# Fitting an antibody to a PqqD chaperone

How does an antibody grip a surface that is greasy, polar and charged all at once? This site on a PqqD family peptide modification chaperone from Cyanophyceae mixes hydrophobic side chains with exposed backbone and acidic groups. Burying the first is usually favorable, but the others need new partners to replace the water they lose.

The target sequence: MSVLKAAPAITVDSTVVCIGNQVSSSLEDGAVLLDLDSGVYYGLNSIGFYIWTLMKSPIRIGHLLSCLLEDYEVDPQVCEQEVLDLARSLASEGLIQVVTEACP

The starting antibody Fv: VH: QVHLVQSGSELKKPGASVKVSCKASGYTYTDFNAKWVRQAPGQGLEWMGWIFALIDKTAYAQGFTGRFVFSLDTSVDTAFLEISSLKTEDTGIYYCATDPEPDLYLGGGDDDNRDVWGRGTLVTVSS VL: QSVLTQPPSASGTPGQSVNISCSGSSSNIGRYGVYWYQQLPGTAPKLLIYRNNKLASGVPDRFSGSKSDTSASLAISGLRSEDEADYYCATADSRLKAFLFGGGTKLTVL

Numbering is sequential along each chain, and CDRs are the antibody's binding loops. All structures and effects here are computed predictions, plausible but untested by experiment.

## Heavy-chain Y105N and light-chain G33A

What do asparagine in CDR-H3 and alanine in CDR-L1 bring? Predicted affinity increases. Heavy-chain Y105 rests against target L44 and N45, whereas asparagine keeps L44 and hydrogen-bonds to G43 and N45, plausibly a better match for this polar stretch. Light-chain A33 trades a backbone hydrogen bond with target S92 for packing against E93. Either could be responsible, and both carry forward.

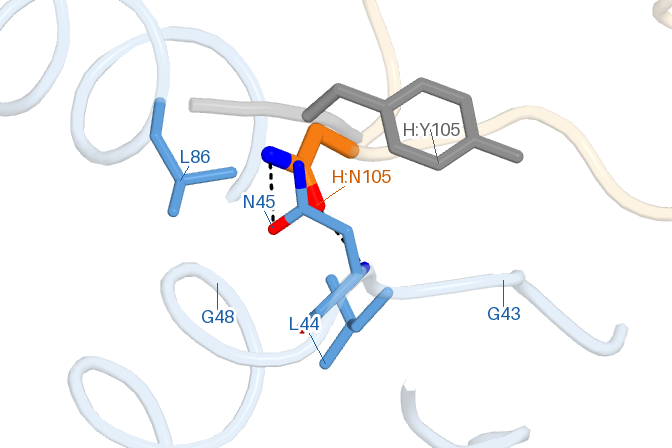
Heavy-chain Y105N near target G43, L44 and N45, with the old side chain gray, the new orange and the target blue. Throughout, dashed lines are the polar contacts of just the one model drawn; the discussion ignores those that don't recur across predictions.

## Heavy-chain D31L and L106Y, light-chain Y35F

Do leucine in CDR-H1 and two aromatic substitutions help? They are predicted to be neutral and are not kept. Heavy-chain residue 106 moves from target Y42, S89 and L90 toward I47, I51 and E82. Hydrogen bonds vanish between light-chain residue 35 and target E93, and between heavy-chain N105 and target N45. The new packing may offset these losses.

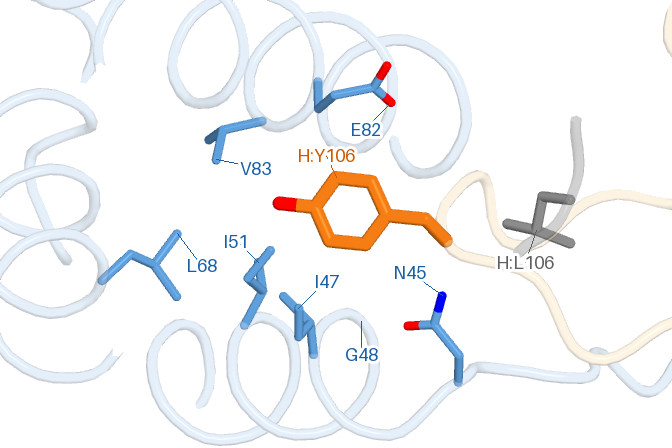
Heavy-chain L106Y near target I47, I51 and E82, with the old binder overlaid on the new pose.

## Heavy-chain N33R and light-chain Y32K

What about a positive charge in each chain's first CDR? Predicted affinity decreases sharply. Originally, heavy-chain N33 grazes target Y41, and light-chain Y32 brushes the area around target D37 and E93. The mutant cannot be placed reliably, so contacts offer no explanation.

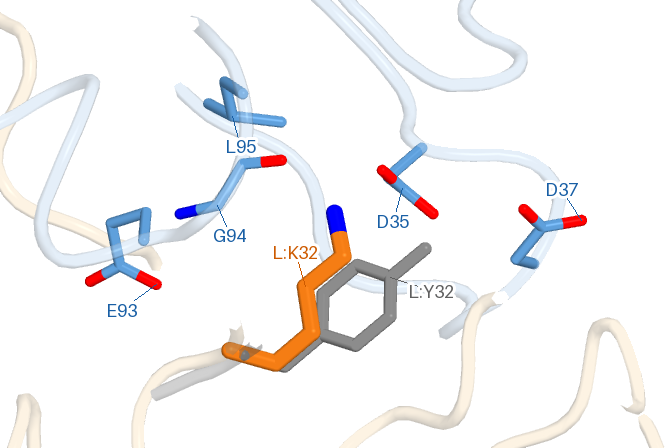
Light-chain Y32K overlaid on the earlier pose, near target D35, D37 and E93.

## Heavy-chain D31M, light-chain R31A and Y35E

How do methionine, alanine and glutamate fare in those loops? The mutant is a poorer predicted binder, with an uncertain pose. It removes light-chain R31, which lies against target I19, and puts an acid where light-chain Y35 bonds to target E93. Charge repulsion is one possible cause.

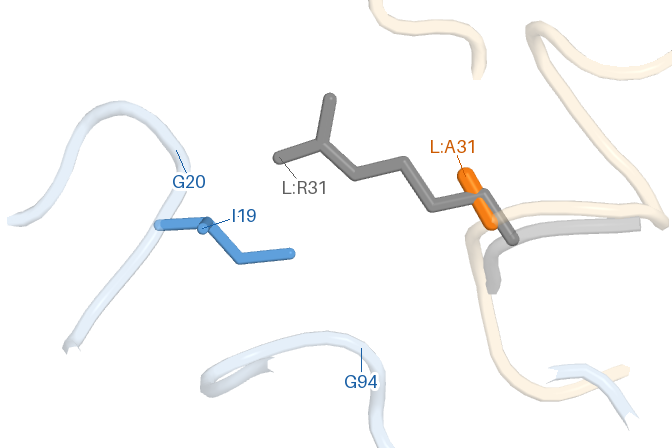
Light-chain R31A near target I19, G20 and G94.

## Heavy-chain I55F and L104I, light-chain Y32R

What comes of phenylalanine in CDR-H2, isoleucine in CDR-H3 and arginine in CDR-L1? Predicted affinity increases greatly. Heavy-chain I55 touches target V23 and L34, while the broader ring also covers S24, S25 and V32. Heavy-chain residue 104 shifts from target L44 and N45 to G43. Light-chain R32 replaces a glancing tyrosine with salt bridges to target D35 and D37.

Wider packing and charge pairing probably both contribute, though neither is isolated. All three mutations join the best design so far.

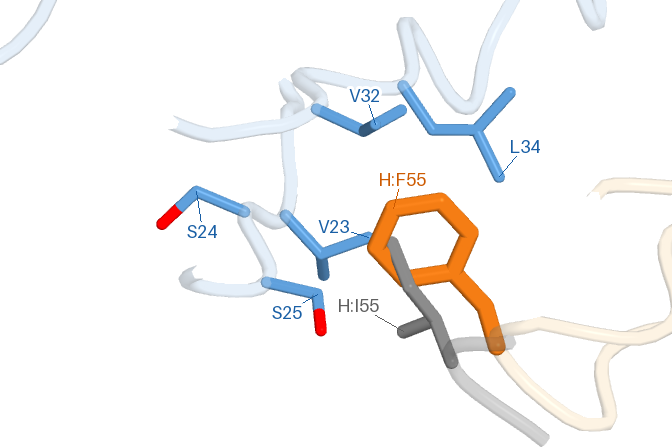
Heavy-chain I55F near target V23, S24, S25, V32 and L34.

## Heavy-chain I104Y and light-chain R51Y

Does tyrosine suit CDR-H3 and CDR-L2? The pair is predicted to be strongly deleterious. Light-chain Y51 still touches target E93 but lacks arginine's salt bridge to it. Heavy-chain residue 104 stays against target G43, yet its neighbor N105 loses a backbone hydrogen bond there. Either loss could matter.

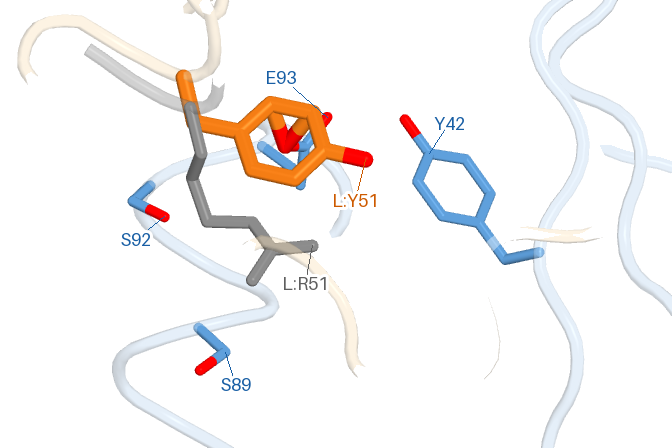
Light-chain R51Y near target S89, S92 and E93.

## Heavy-chain D99A and L106F, light-chain F99W

What if the third CDRs lose an acid and gain aromatic bulk? Predicted affinity decreases. Heavy-chain A99 lacks the earlier backbone bond to target Y41, and heavy-chain F106 leaves leucine's patch for target I47, I51 and E82. Light-chain W99 meets target V40 but gives up a backbone bond with D37. The new packing apparently fails to compensate.

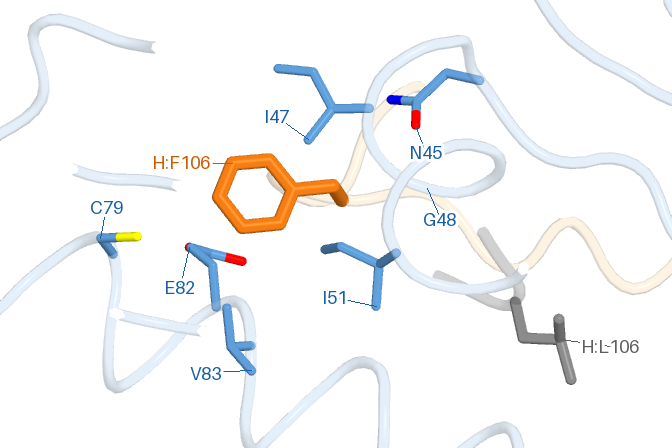
Heavy-chain L106F near target I47, I51 and E82, with the old binder overlaid on the new pose.

## Heavy-chain D99A, P102V and D110K

Is CDR-H3 better off without two acids and a proline? This is a poorer predicted binder. Heavy-chain P102 lies across target Y41, Y42 and G43, while valine packs only against Y42 and makes backbone bonds to the other two. Heavy-chain residues 99, 101 and 105 lose their backbone bonds, perhaps outweighing that gain. Heavy-chain residue 110 has no lasting contact in either form.

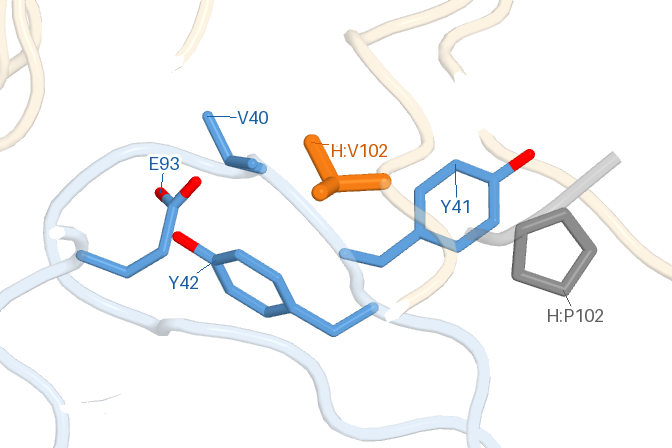
Heavy-chain P102V near target Y41 and Y42, with the old binder overlaid on the new pose.

## Heavy-chain K35N and E101W, light-chain R51T

What follows when three charged residues become uncharged? Predicted affinity decreases steeply. Light-chain T51 offers target E93 a hydrogen bond in place of a salt bridge. Heavy-chain W101 only skims target Y41, losing its backbone bond, and heavy-chain N35 drops a faint contact with target G39. Weaker polar pairing is a likely contributor.

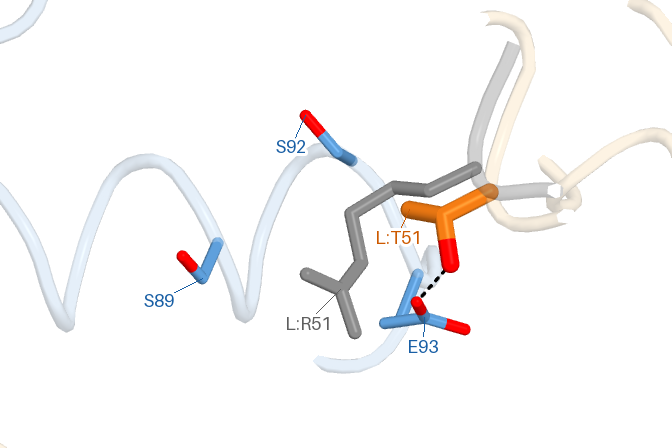
Light-chain R51T near target S89, S92 and E93.

## Heavy-chain D99A and P102V

How does this pair do without heavy-chain D110K? It is again predicted to be deleterious, so the lysine is not needed for a decline. Valine makes the same backbone bonds, while heavy-chain residues 99 and 101 again lose theirs to target Y41.

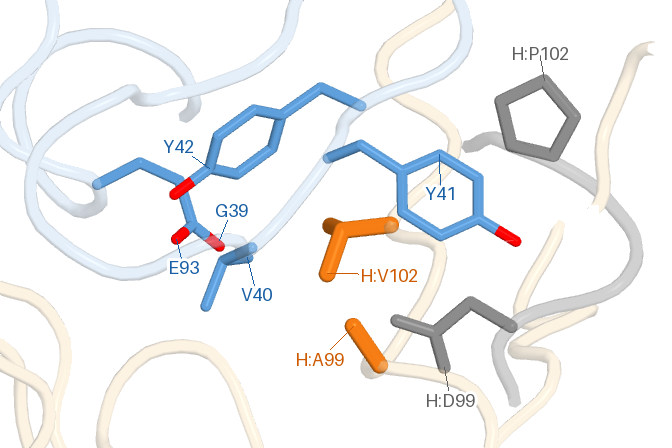
Heavy-chain P102V and D99A near target G39 to Y42, with the old binder overlaid on the new pose.

## Heavy-chain K35Y and D99K, light-chain R32H

Can tyrosine, lysine and histidine serve here? The result is a much poorer predicted binder. Histidine, shorter and mostly uncharged, loses the salt bridges from light-chain R32 to target D35 and D37, probably a substantial cost. Heavy-chain K99 bonds to target G39 instead of Y41, and heavy-chain Y35 finds no stable partner.

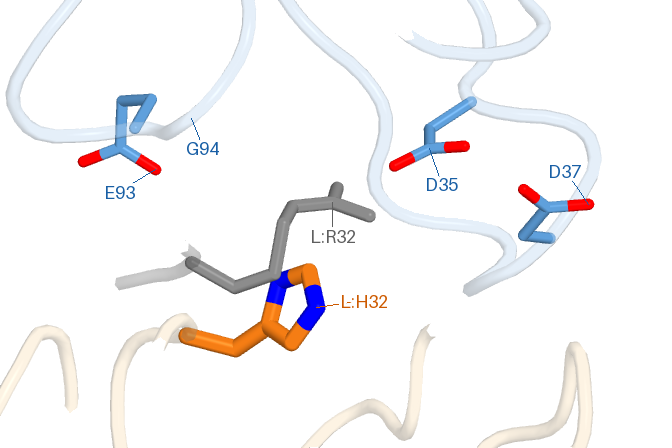
Light-chain R32H near target D35 and D37.

## Heavy-chain P102V and L106F

Do these CDR-H3 mutations work together? Predicted affinity decreases. Phenylalanine again leaves leucine's patch, settling on target I47 and E82. Valine bonds to the backbone of target G43, but heavy-chain N105 no longer does, suggesting a less favorable loop arrangement.

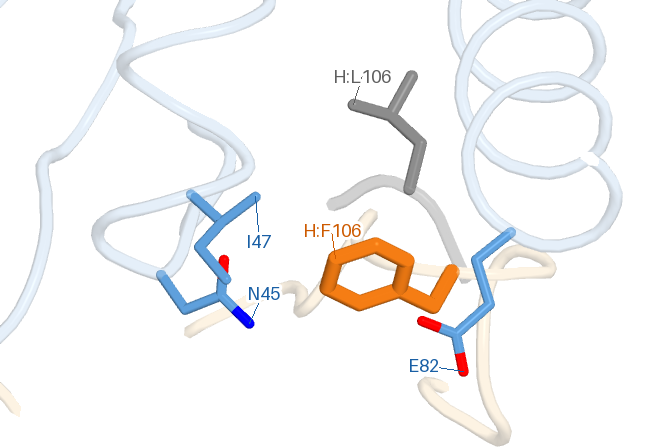
Heavy-chain L106F near target N45, I47 and E82, with the old binder overlaid on the new pose.

## Heavy-chain P102R and light-chain F99Y

What do arginine in CDR-H3 and an added hydroxyl in CDR-L3 do? Together they are predicted to be highly deleterious. Arginine makes a backbone bond with target G43 but loses proline's packing. Light-chain Y99 stays beside target S38 without the backbone bond to D37. Both losses may contribute.

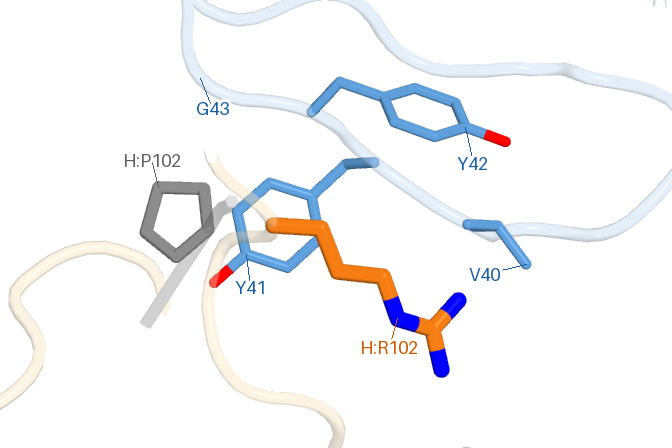
Heavy-chain P102R near target V40 to G43.

## Heavy-chain D31H and L106K

Are histidine in CDR-H1 and lysine in CDR-H3 useful? They yield a poorer predicted binder. Histidine reaches target L27, but lysine abandons leucine's contacts with target Y42, S89, L90 and E93, perhaps because its charge prefers water.

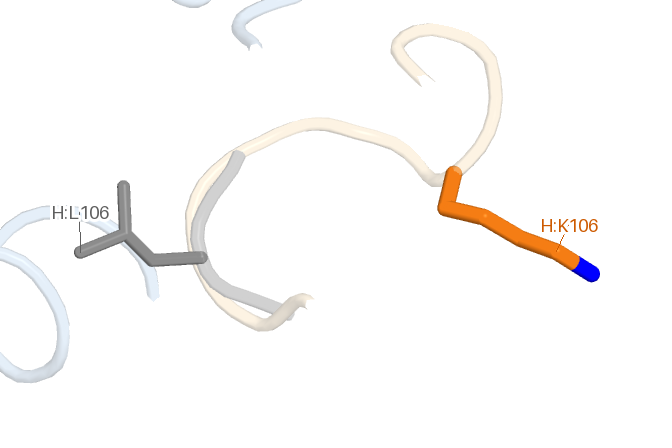
Heavy-chain L106K, with the old binder overlaid on the new pose.

## Light-chain A33S and A98N

Does it matter if alanines in CDR-L1 and CDR-L3 turn polar? Predicted affinity is essentially unchanged, and neither mutation is kept. Like the alanines they replace, serine rests against target E93 and asparagine only brushes target D37.

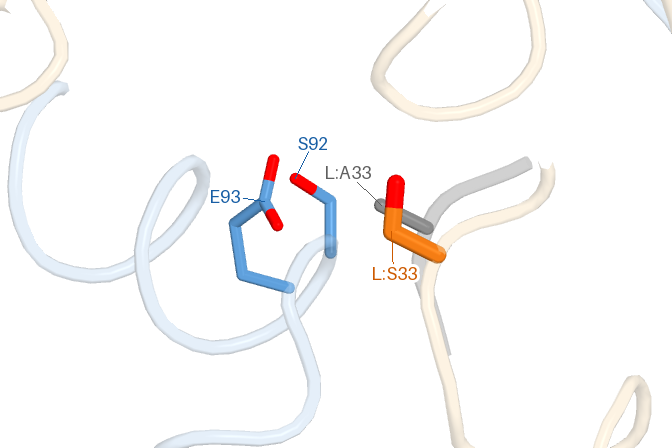
Light-chain A33S near target S92 and E93.

## What this target wants

The best design overall carries heavy-chain I55F, L104I and Y105N with light-chain Y32R and G33A. It is a far better predicted binder than the start, with a moderately confident modelled interface.

Its sequence: VH: QVHLVQSGSELKKPGASVKVSCKASGYTYTDFNAKWVRQAPGQGLEWMGWIFALFDKTAYAQGFTGRFVFSLDTSVDTAFLEISSLKTEDTGIYYCATDPEPDINLGGGDDDNRDVWGRGTLVTVSS VL: QSVLTQPPSASGTPGQSVNISCSGSSSNIGRRAVYWYQQLPGTAPKLLIYRNNKLASGVPDRFSGSKSDTSASLAISGLRSEDEADYYCATADSRLKAFLFGGGTKLTVL

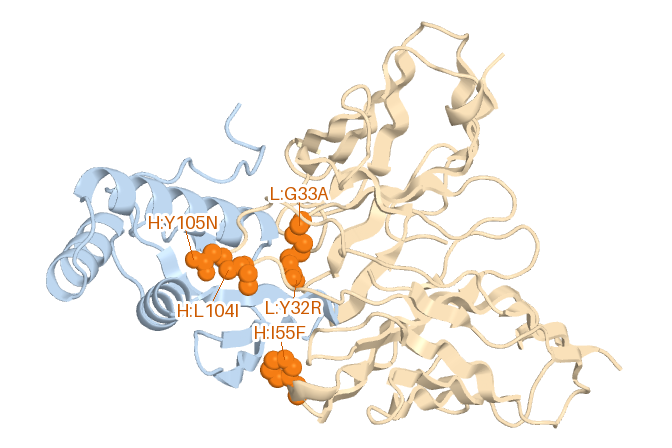
The final complex, with the target pale blue, the binder pale orange and the changed side chains as orange spheres.

The predictions favor broad hydrophobic cover over target V23, V32 and L34, supplied by heavy-chain W50, F52, L54 and F55. Along target Y41 to N45, they favor a hydrogen-bonded CDR-H3 with heavy-chain D99, E101, P102 and N105, followed by a hydrophobic L106 against target Y42 and L90. For the acids they favor arginine, with light-chain R32 facing target D35 and D37, and light-chain R51 facing target E93.

Because the mutations come in groups, single-position lessons remain inferences. Still, the predictions argue against removing either arginine, replacing heavy-chain D99 or P102, putting lysine or phenylalanine at heavy-chain position 106, or disturbing the backbone bond between heavy-chain N105 and target G43.